The target is a VRR-NUC domain protein.

Target sequence: MIKQRNKKGLLEYYLADQPKATSKQKSRLEKYEQKDLNFHCKHQFPEHYDSCFHIVNESGKSGSAQYGAELNARGRKPGVPDWFVMVPIGKYHGLIVELKREYKKDGRPTPAEIIFMQRQESLGYKCIIAYGFRAALIAINDYLTDNID

Starting minibinder sequence: NELLEFIDDFDEFLAKRAPELFKMDPENMTPEQEKAYEELKDKLWKEFMKEQKKKKKKKGGKKK

The two are predicted to dock like this:
Amino acid sequence: MIKQRNKKGLLEYYLADQPKATSKQKSRLEKYEQKDLNFHCKHQFPEHYDSCFHIVNESGKSGSAQYGAELNARGRKPGVPDWFVMVPIGKYHGLIVELKREYKKDGRPTPAEIIFMQRQESLGYKCIIAYGFRAALIAINDYLTDNID
Amino acid sequence: NELLEFIDDFDEFLAKRAPELFKMDPENMTPEQEKAYEELKDKLWKEFMKEQKKKKKKKGGKKK
Repeated sequence: MIKQRNKKGLLEYYLADQPKATSKQKSRLEKYEQKDLNFHCKHQFPEHYDSCFHIVNESGKSGSAQYGAELNARGRKPGVPDWFVMVPIGKYHGLIVELKREYKKDGRPTPAEIIFMQRQESLGYKCIIAYGFRAALIAINDYLTDNID
Repeated sequence: NELLEFIDDFDEFLAKRAPELFKMDPENMTPEQEKAYEELKDKLWKEFMKEQKKKKKKKGGKKK
């Protein structure tokens, strides 16, 4: 497991065996990483699972501009990460996880996601970018055991 | 890492008990198939944990 601060000052977790940027090998879509993250949070962190949740920020099945506008009117914001651990540990108010596909070449955080996470860190939350659910689980475990720094 | 090893042990357990889970195309599952997949994984996790508890008793117990 590689644990590294990126050029934007955010902590990244990823498996060491990353394919080259030119590789045709693709990782699973993010939604499958989300399902495995939820499964393992449920079973491996049962004492905290009810304080963990997925933040739904996609437009759903319709994907219509009208439905998207309604979500925005209800307070949906750009760049909100997918997973929140609402458990204070040490100096942090909680952990915010941006879950990505396992291969860094298959997707990076957007500028909106970077800005959002940097803001939350200034407010006393810990933010991490996790490439794959295995990376996310290690980061959550490091956080819950006060070893994230 | 102990957590990663535990995840890998569960994947090995799944491969032995339900190899069909690794042959399913996740992009072409119906909602009913996805529910059945998730229910089967939850069931197999419970069985895996029973085996892990037996394994701990053999290693951590002072039984002869």

All structures and changes in binding described here are computed predictions, not measurements.

## Candidate 1

With E27F/D42Q/W45L, the binder is likely looser than the starting design. In the binder's third helix, W45 lies against target F39, H43 and Q44, while D42 forms a salt bridge with target K42 and a hydrogen bond to H43. Leucine offers less surface and glutamine no charge, which may weaken this patch. Loop residue E27 also changes beside target Y32. The candidate cannot be placed reliably, so its new contacts are unknown.

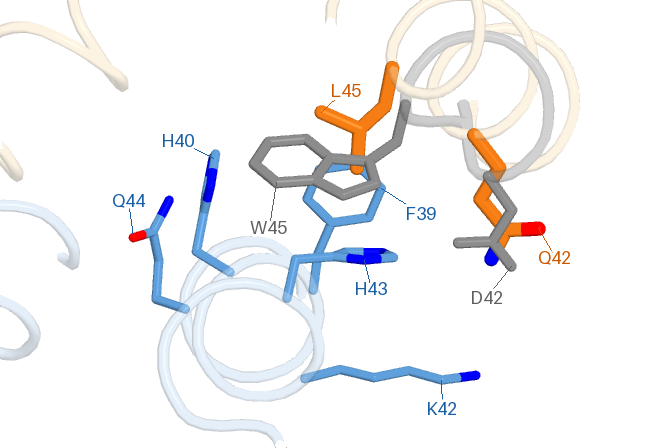
W45L and D42Q near target F39, K42, H43 and Q44, with old side chains gray, new ones orange and target residues blue. In every panel, a dashed line is a polar contact in that particular model; a bond that most other predictions lack is treated as absent in the text.

## Candidate 2

As a result of L3R/E34L, predicted affinity decreases. L3, in the binder's first helix, rests against target L137 and I138, and binder E34 pairs with target K35. The substitutions put a charge beside a hydrophobic patch and remove one from a salt bridge. Either could be costly, but the binding geometry is too uncertain to tell.

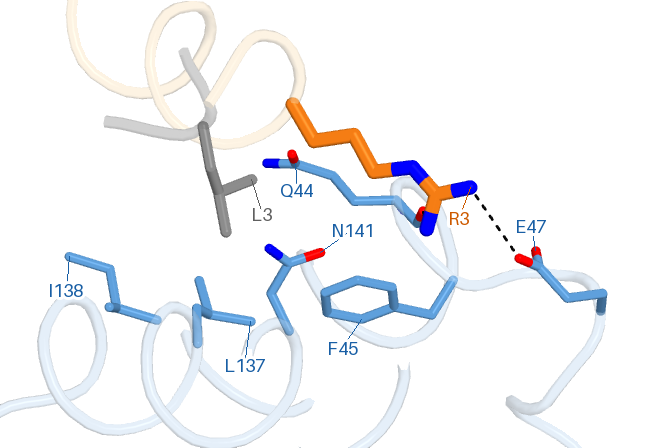
L3R with target Q44, F45, L137, I138 and N141.

## Candidate 3

E27V/W45T is predicted to be strongly affinity-reducing, and no dependable complex emerges. Threonine is probably too small to cover target F39, H43 and Q44 as tryptophan does. Valine also shortens the binder's reach toward target Y32, so the loss cannot be assigned to position 45 alone.

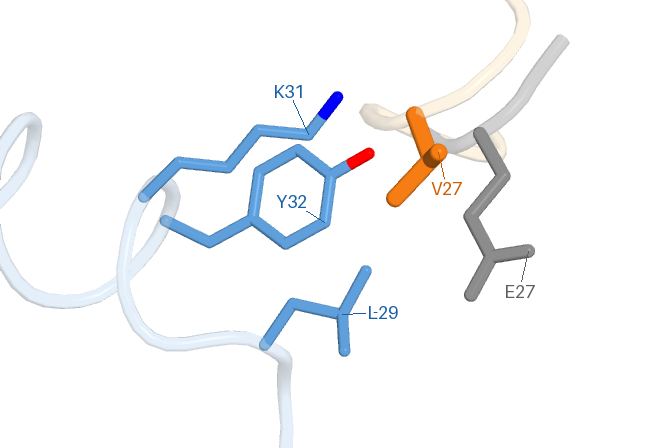
E27V near target L29, K31 and Y32, with the variant laid onto the earlier design's pose.

## Candidate 4

Applied to the starting design, L3E/D11E/P26A yields a much looser binder in the prediction. Glutamate at position 3 brings a charge to target L137 and I138, and alanine removes the proline ring that meets target Y32. D11E keeps the charge that pairs with target R134 but lengthens the side chain. Without a trustworthy structure, the first two are suspects only on chemical grounds.

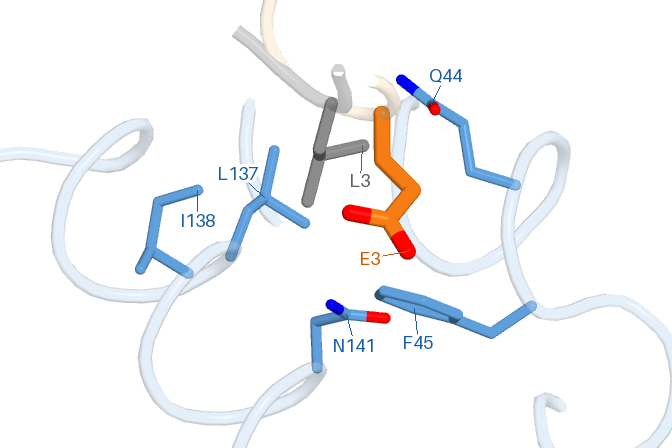
L3E near target Q44, F45, L137 and I138, with the variant laid onto the earlier design's pose.

## Candidate 5

The L4K/I7L/E27M binder is likely far looser than the best design so far, and its placement is unresolved. Binder L4 lies against target R134 and I138, where lysine would put positive charge beside arginine. Binder I7 fits among target H40, F133 and R134, and leucine's different branching may suit that space less well. Methionine also removes the loop's charge near target Y32.

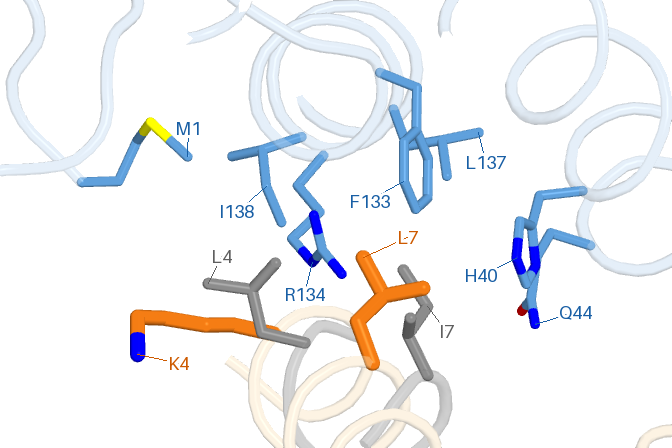
I7L and L4K with target H40, F133, R134, L137 and I138.

## Candidate 6

With L3I/F10Q/E27A, computed affinity falls. Isoleucine keeps position 3 hydrophobic but changes its shape, glutamine replaces the ring that meets target F39, and alanine leaves little to reach target Y32. Lost nonpolar contact is a plausible cause, although there is no reliable complex in which to check it.

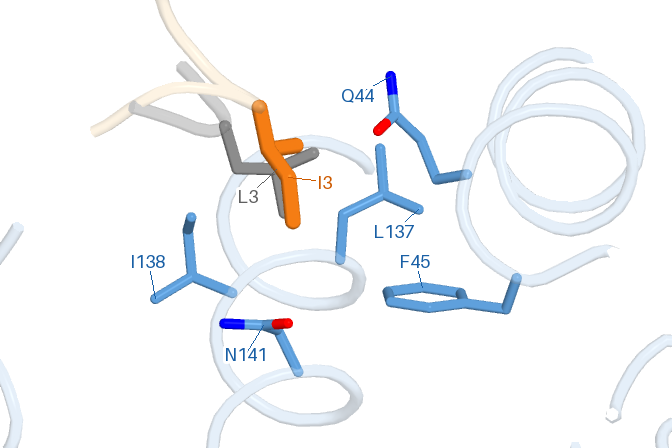
L3I with target Q44, F45, L137, I138 and N141.

## Candidate 7

The prediction marks L4R/F10L/P26V/E34A as strongly affinity-reducing. Arginine at position 4 may repel target R134, and alanine cannot keep the salt bridge to target K35. The binder's contacts with target F39 and Y32 are reshaped too. With changes spread across the interface and no settled binding mode, no single cause stands out.

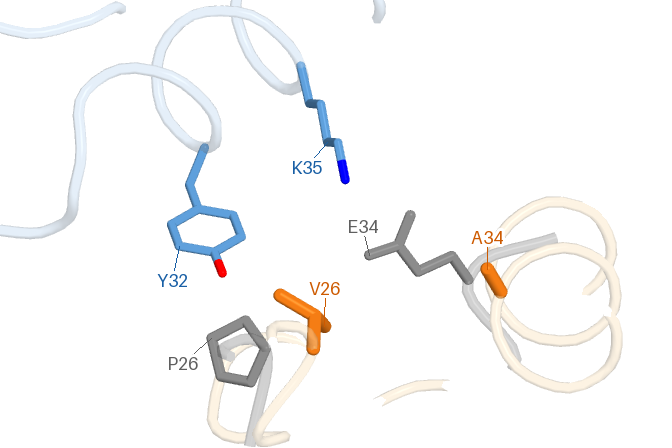
P26V and E34A near target Y32 and K35, with the variant laid onto the earlier design's pose.

## Candidate 8

L4P/F10L/D42T gives a binder modelled as looser, in a shifted position. Binder P4 only grazes target I138 and N141, L10 moves from target F39 to F133 and R134, and T42 makes no lasting contact. Binder I7 leaves target H40 and F133 for I138, and binder D8 loses its salt bridge to R134. New contacts from binder L3 and F6 apparently do not compensate.

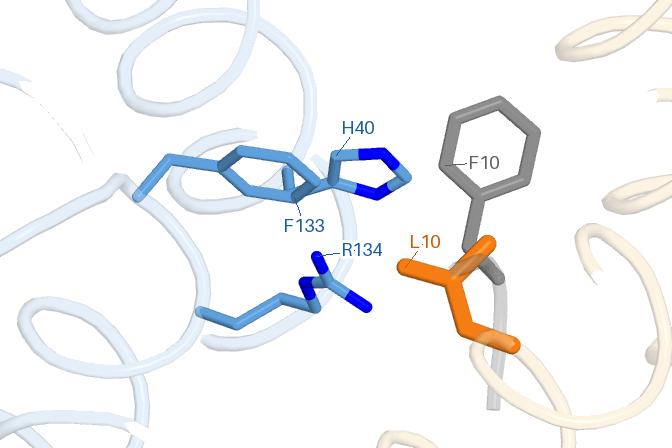
F10L near target H40, F133 and R134, with the old binder laid onto the new pose.

## Candidate 9

With L3Y/K41I, binding is likely much looser than in the best design so far. Binder K41 does two jobs: its charged tip pairs with target D36 and its carbon chain lies along target F39. Isoleucine cannot do the first, and tyrosine may crowd target L137 and I138. Both explanations are tentative because the candidate has no clear placement.

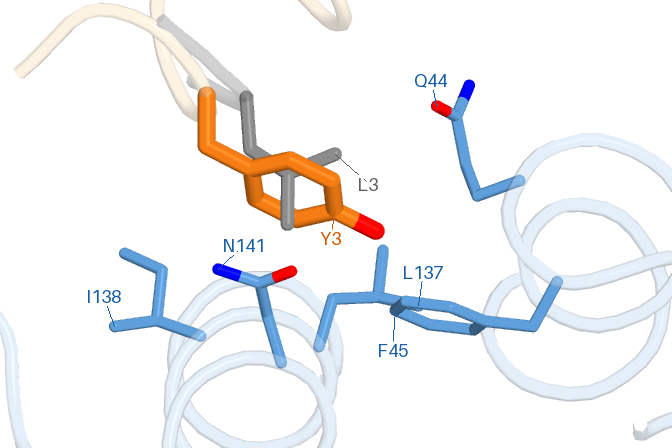
L3Y with target Q44, F45, L137, I138 and N141.

## Candidate 10

As a result of L3H/D8I/E34Y/D42E, expected affinity drops. Binder H3 trades target L137 and I138 for Q44, F45 and N141, hydrogen bonding to Q44 and N141. Binder Y34 lies against target Y32 and K35, and E42 keeps aspartate's interactions while adding target F39. However, the salt bridges from position 8 to target R134 and from position 34 to target K35 are gone. Those losses, with the hydrophobic contact given up at position 3, may outweigh the gains.

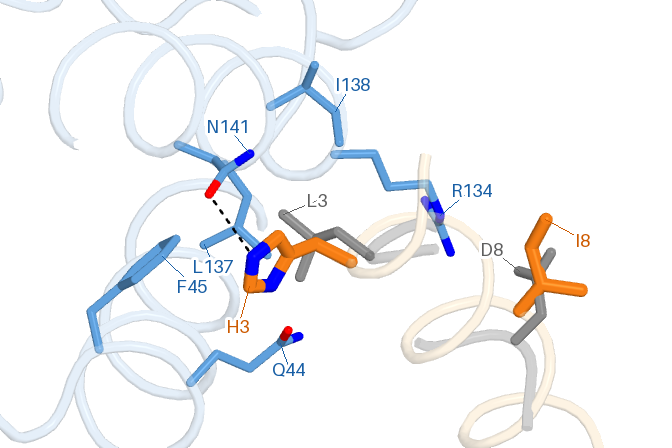
L3H and D8I with target Q44, F45, R134, L137 and N141.

## Candidate 11

L3P/P26A/E38D is computed to be strongly affinity-reducing, leaving the complex ill defined. Proline replaces the leucine facing target L137 and I138 and may disturb the start of the helix. Alanine offers target Y32 less than P26 does. Binder E38 has no steady contact to lose, so the contacts say little about its part.

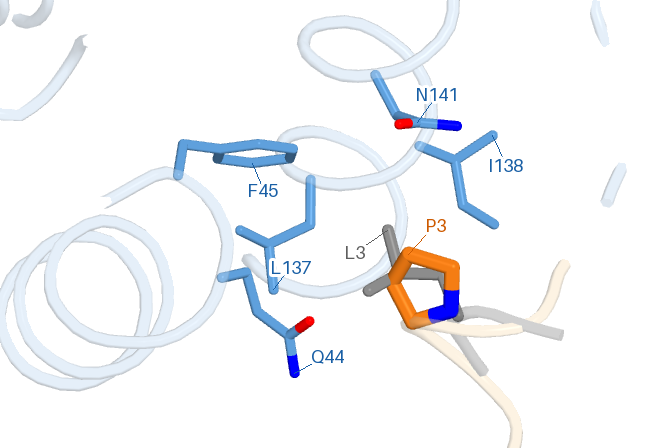
L3P with target Q44, F45, L137, I138 and N141.

## Candidate 12

Applying L4M/E27W yields a far looser predicted binder. Methionine is a flexible stand-in for leucine against target R134 and I138, and tryptophan could in principle stack with target Y32. No reliable complex forms in the model, however, and the old contacts do not explain so large a loss.

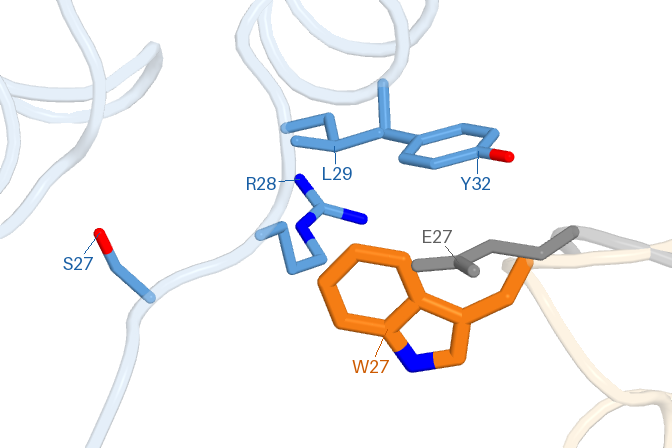
E27W near target R28, L29 and Y32, with the variant laid onto the earlier design's pose.

## Candidate 13

The N1I/P26L/W45Y binder is likely looser than the best design so far. Position 1 loses only a glancing contact with target I138, and binder L26 still meets target Y32. Binder Y45 keeps target F39 and H43, with a hydrogen bond to Q44 replacing tryptophan's close packing there. The smaller ring or a more flexible loop might matter, but the largely intact contacts do not settle it.

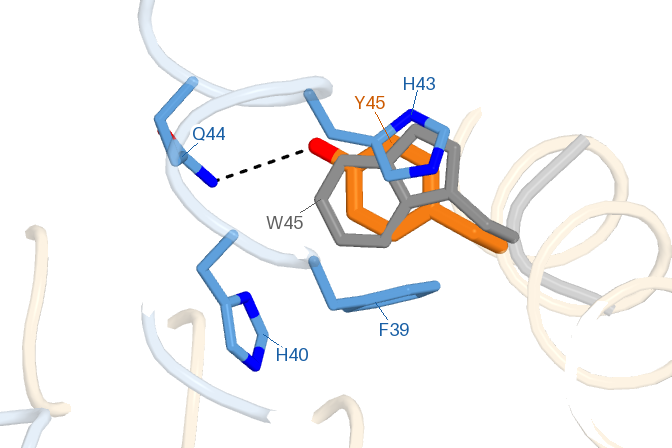
W45Y with target F39, H40, H43 and Q44.

## Candidate 14

As a result of D11E/E34Q/D42E, predicted affinity increases. The longer binder E42 reaches target F39 while keeping the salt bridge to K42 and the hydrogen bond to H43. Binder Q34 holds target K35 by a hydrogen bond instead of a salt bridge. Binder E11 leaves target R134 to hydrogen bond with H40 and touch F133, though it comes near the like-charged target D36. Elsewhere, binder L3 trades target L137 for Q44, and binder I7 picks up L137.

Extra reach with preserved polar contacts may explain the gain. D11E and D42E have each appeared in a candidate predicted to be looser, so neither guarantees improvement. All three substitutions carry forward in the new best design so far.

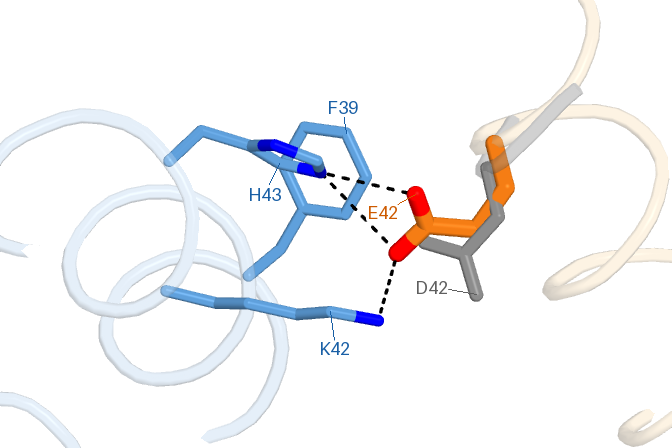
D42E with target F39, K42 and H43.

## Candidate 15

L3F/F10N/E42D is predicted to be strongly affinity-reducing relative to candidate 14. Phenylalanine adds bulk where binder L3 meets target Q44, I138 and N141. Asparagine removes the ring against target F39 and H40, and aspartate shortens the other side chain reaching F39 from position 42. Exposing F39 may be costly, but the new geometry is undetermined.

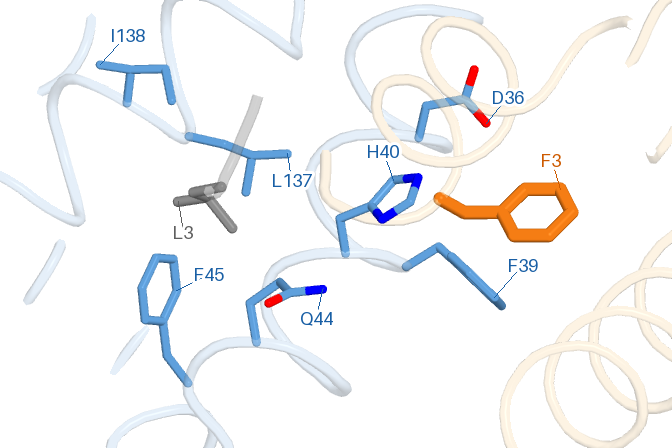
L3F near target Q44, F45, L137 and I138, with the variant laid onto the earlier design's pose.

## Candidate 16

Applied to candidate 14, N1A/I7V/F10S yields a binder expected to be looser. Binder A1 makes no steady contact, and V7 keeps target F133 and L137 but loses H40. Binder S10 only brushes target H40 and no longer covers F39. Shrinking neighboring side chains on one helix face probably leaves this surface poorly filled.

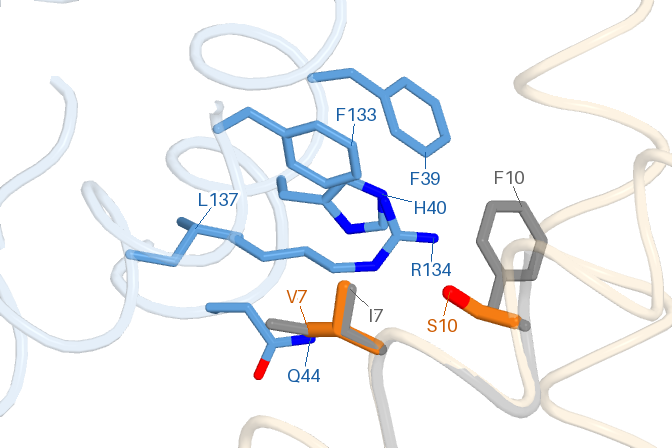
I7V and F10S with target F39, H40, F133 and L137.

## Candidate 17

With N1S/F6L/I7V/D9A, the binder is likely tighter than the best design so far. The substituted residues add no contacts: S1 skims target I138, L6 touches target Q44 more lightly, V7 meets target H40 and F133, and A9 has no steady partner. The gains are nearby, where binder L3 reaches target F45 and L137 and binder E11 forms a salt bridge with target R134. Binder F10 and E11 both give up target H40.

Smaller side chains may let the helix settle differently, and alanine favors helices. I7V also appears in candidate 16, suggesting that valine is acceptable when F10 remains. All four substitutions carry forward.

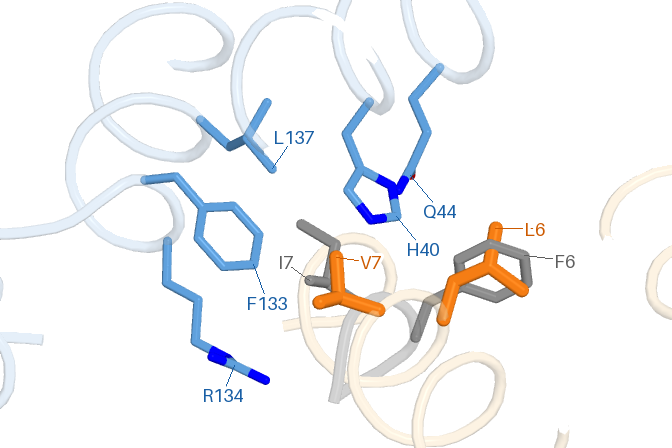
I7V and F6L with target H40, Q44, F133, R134 and L137.

## Candidate 18

Y37W/K46P raises the computed affinity over candidate 17. Neither position, both in the binder's third helix, touches the target steadily before or after. Elsewhere, binder L6 settles against target Q44, E27 against target L29, and E38 against target K35. The effect is presumably indirect, perhaps through the binder's own shape, and the contacts do not reveal which substitution matters. Both carry forward.

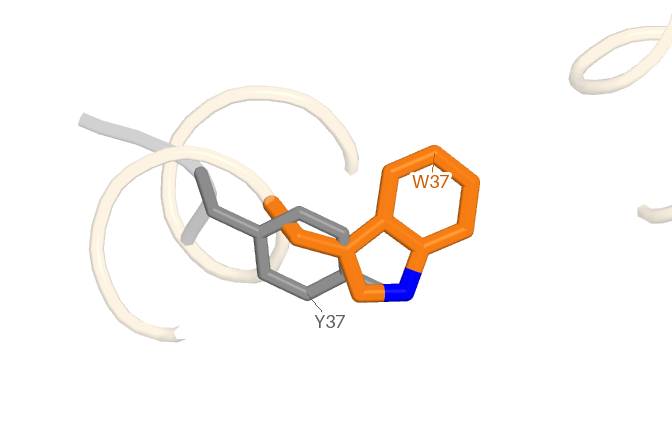
Y37W, with no target residue close enough to be drawn.

## Candidate 19

E11D/K41E is predicted to be affinity-reducing relative to candidate 18. Binder D11 keeps the salt bridge to target R134. Binder E41 still lies along target F39, but now presents a negative charge to target D36, which lysine had paired with. This reversal is the likelier cause, although binder L3 also loses target L137 and I138, and binder E27 loses its hydrogen bond to target Y32.

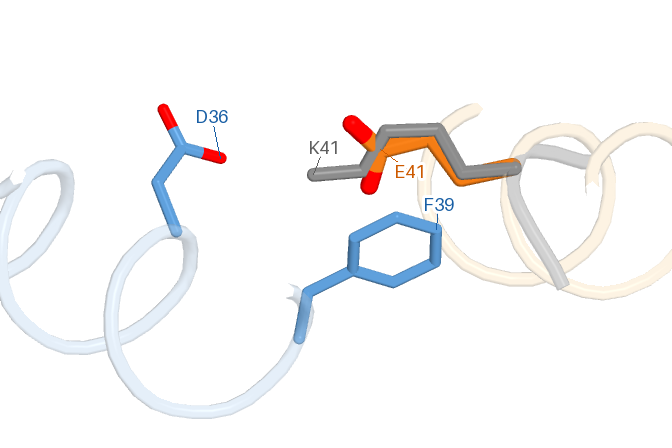
K41E with target D36 and F39.

## What the predictions favor

The best design overall is candidate 18, predicted to bind far more tightly than the start, with a confidently modelled interface. It carries N1S/F6L/I7V/D9A/D11E/E34Q/Y37W/D42E/K46P.

Final sequence: SELLELVDAFEEFLAKRAPELFKMDPENMTPEQQKAWEELKEKLWPEFMKEQKKKKKKKGGKKK

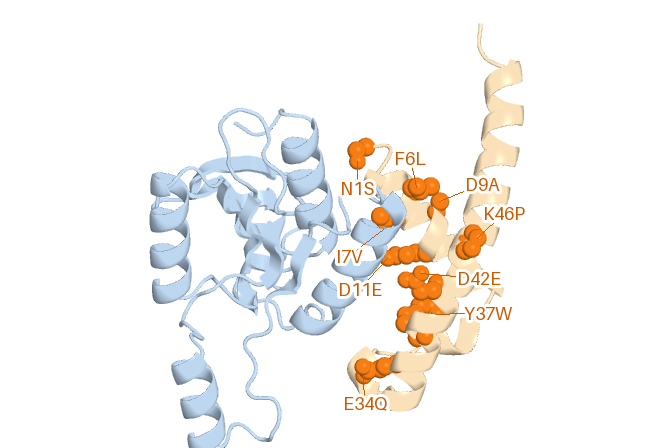
The final complex, with the target pale blue, the binder pale orange and side chains that differ from the start as orange spheres.

On the binder's first helix, the predictions favor leucines at positions 3 and 4 against the target surface around L137 and I138, a compact branched residue at 7 against target H40 and F133, and phenylalanine at 10 against target F39. Leucine suffices at 6, beside target Q44. Acidic residues at 8 and 11 pair with target R134.

On the third helix, they favor tryptophan at 45 across target F39, H40, H43 and Q44. Lysine at 41 matches target D36, glutamate at 42 matches target K42 and H43, and both chains also cover F39. A polar residue at 34 serves target K35, while loop residues P26 and E27 hold target Y32.

The predictions argue against charge or extra bulk at position 3, positive charge at 4, negative charge at 41, and smaller side chains at 10 or 45. Every candidate that replaces P26 or E27 also fares worse. Because substitutions always come in groups, these preferences are inferences from combinations rather than isolated effects.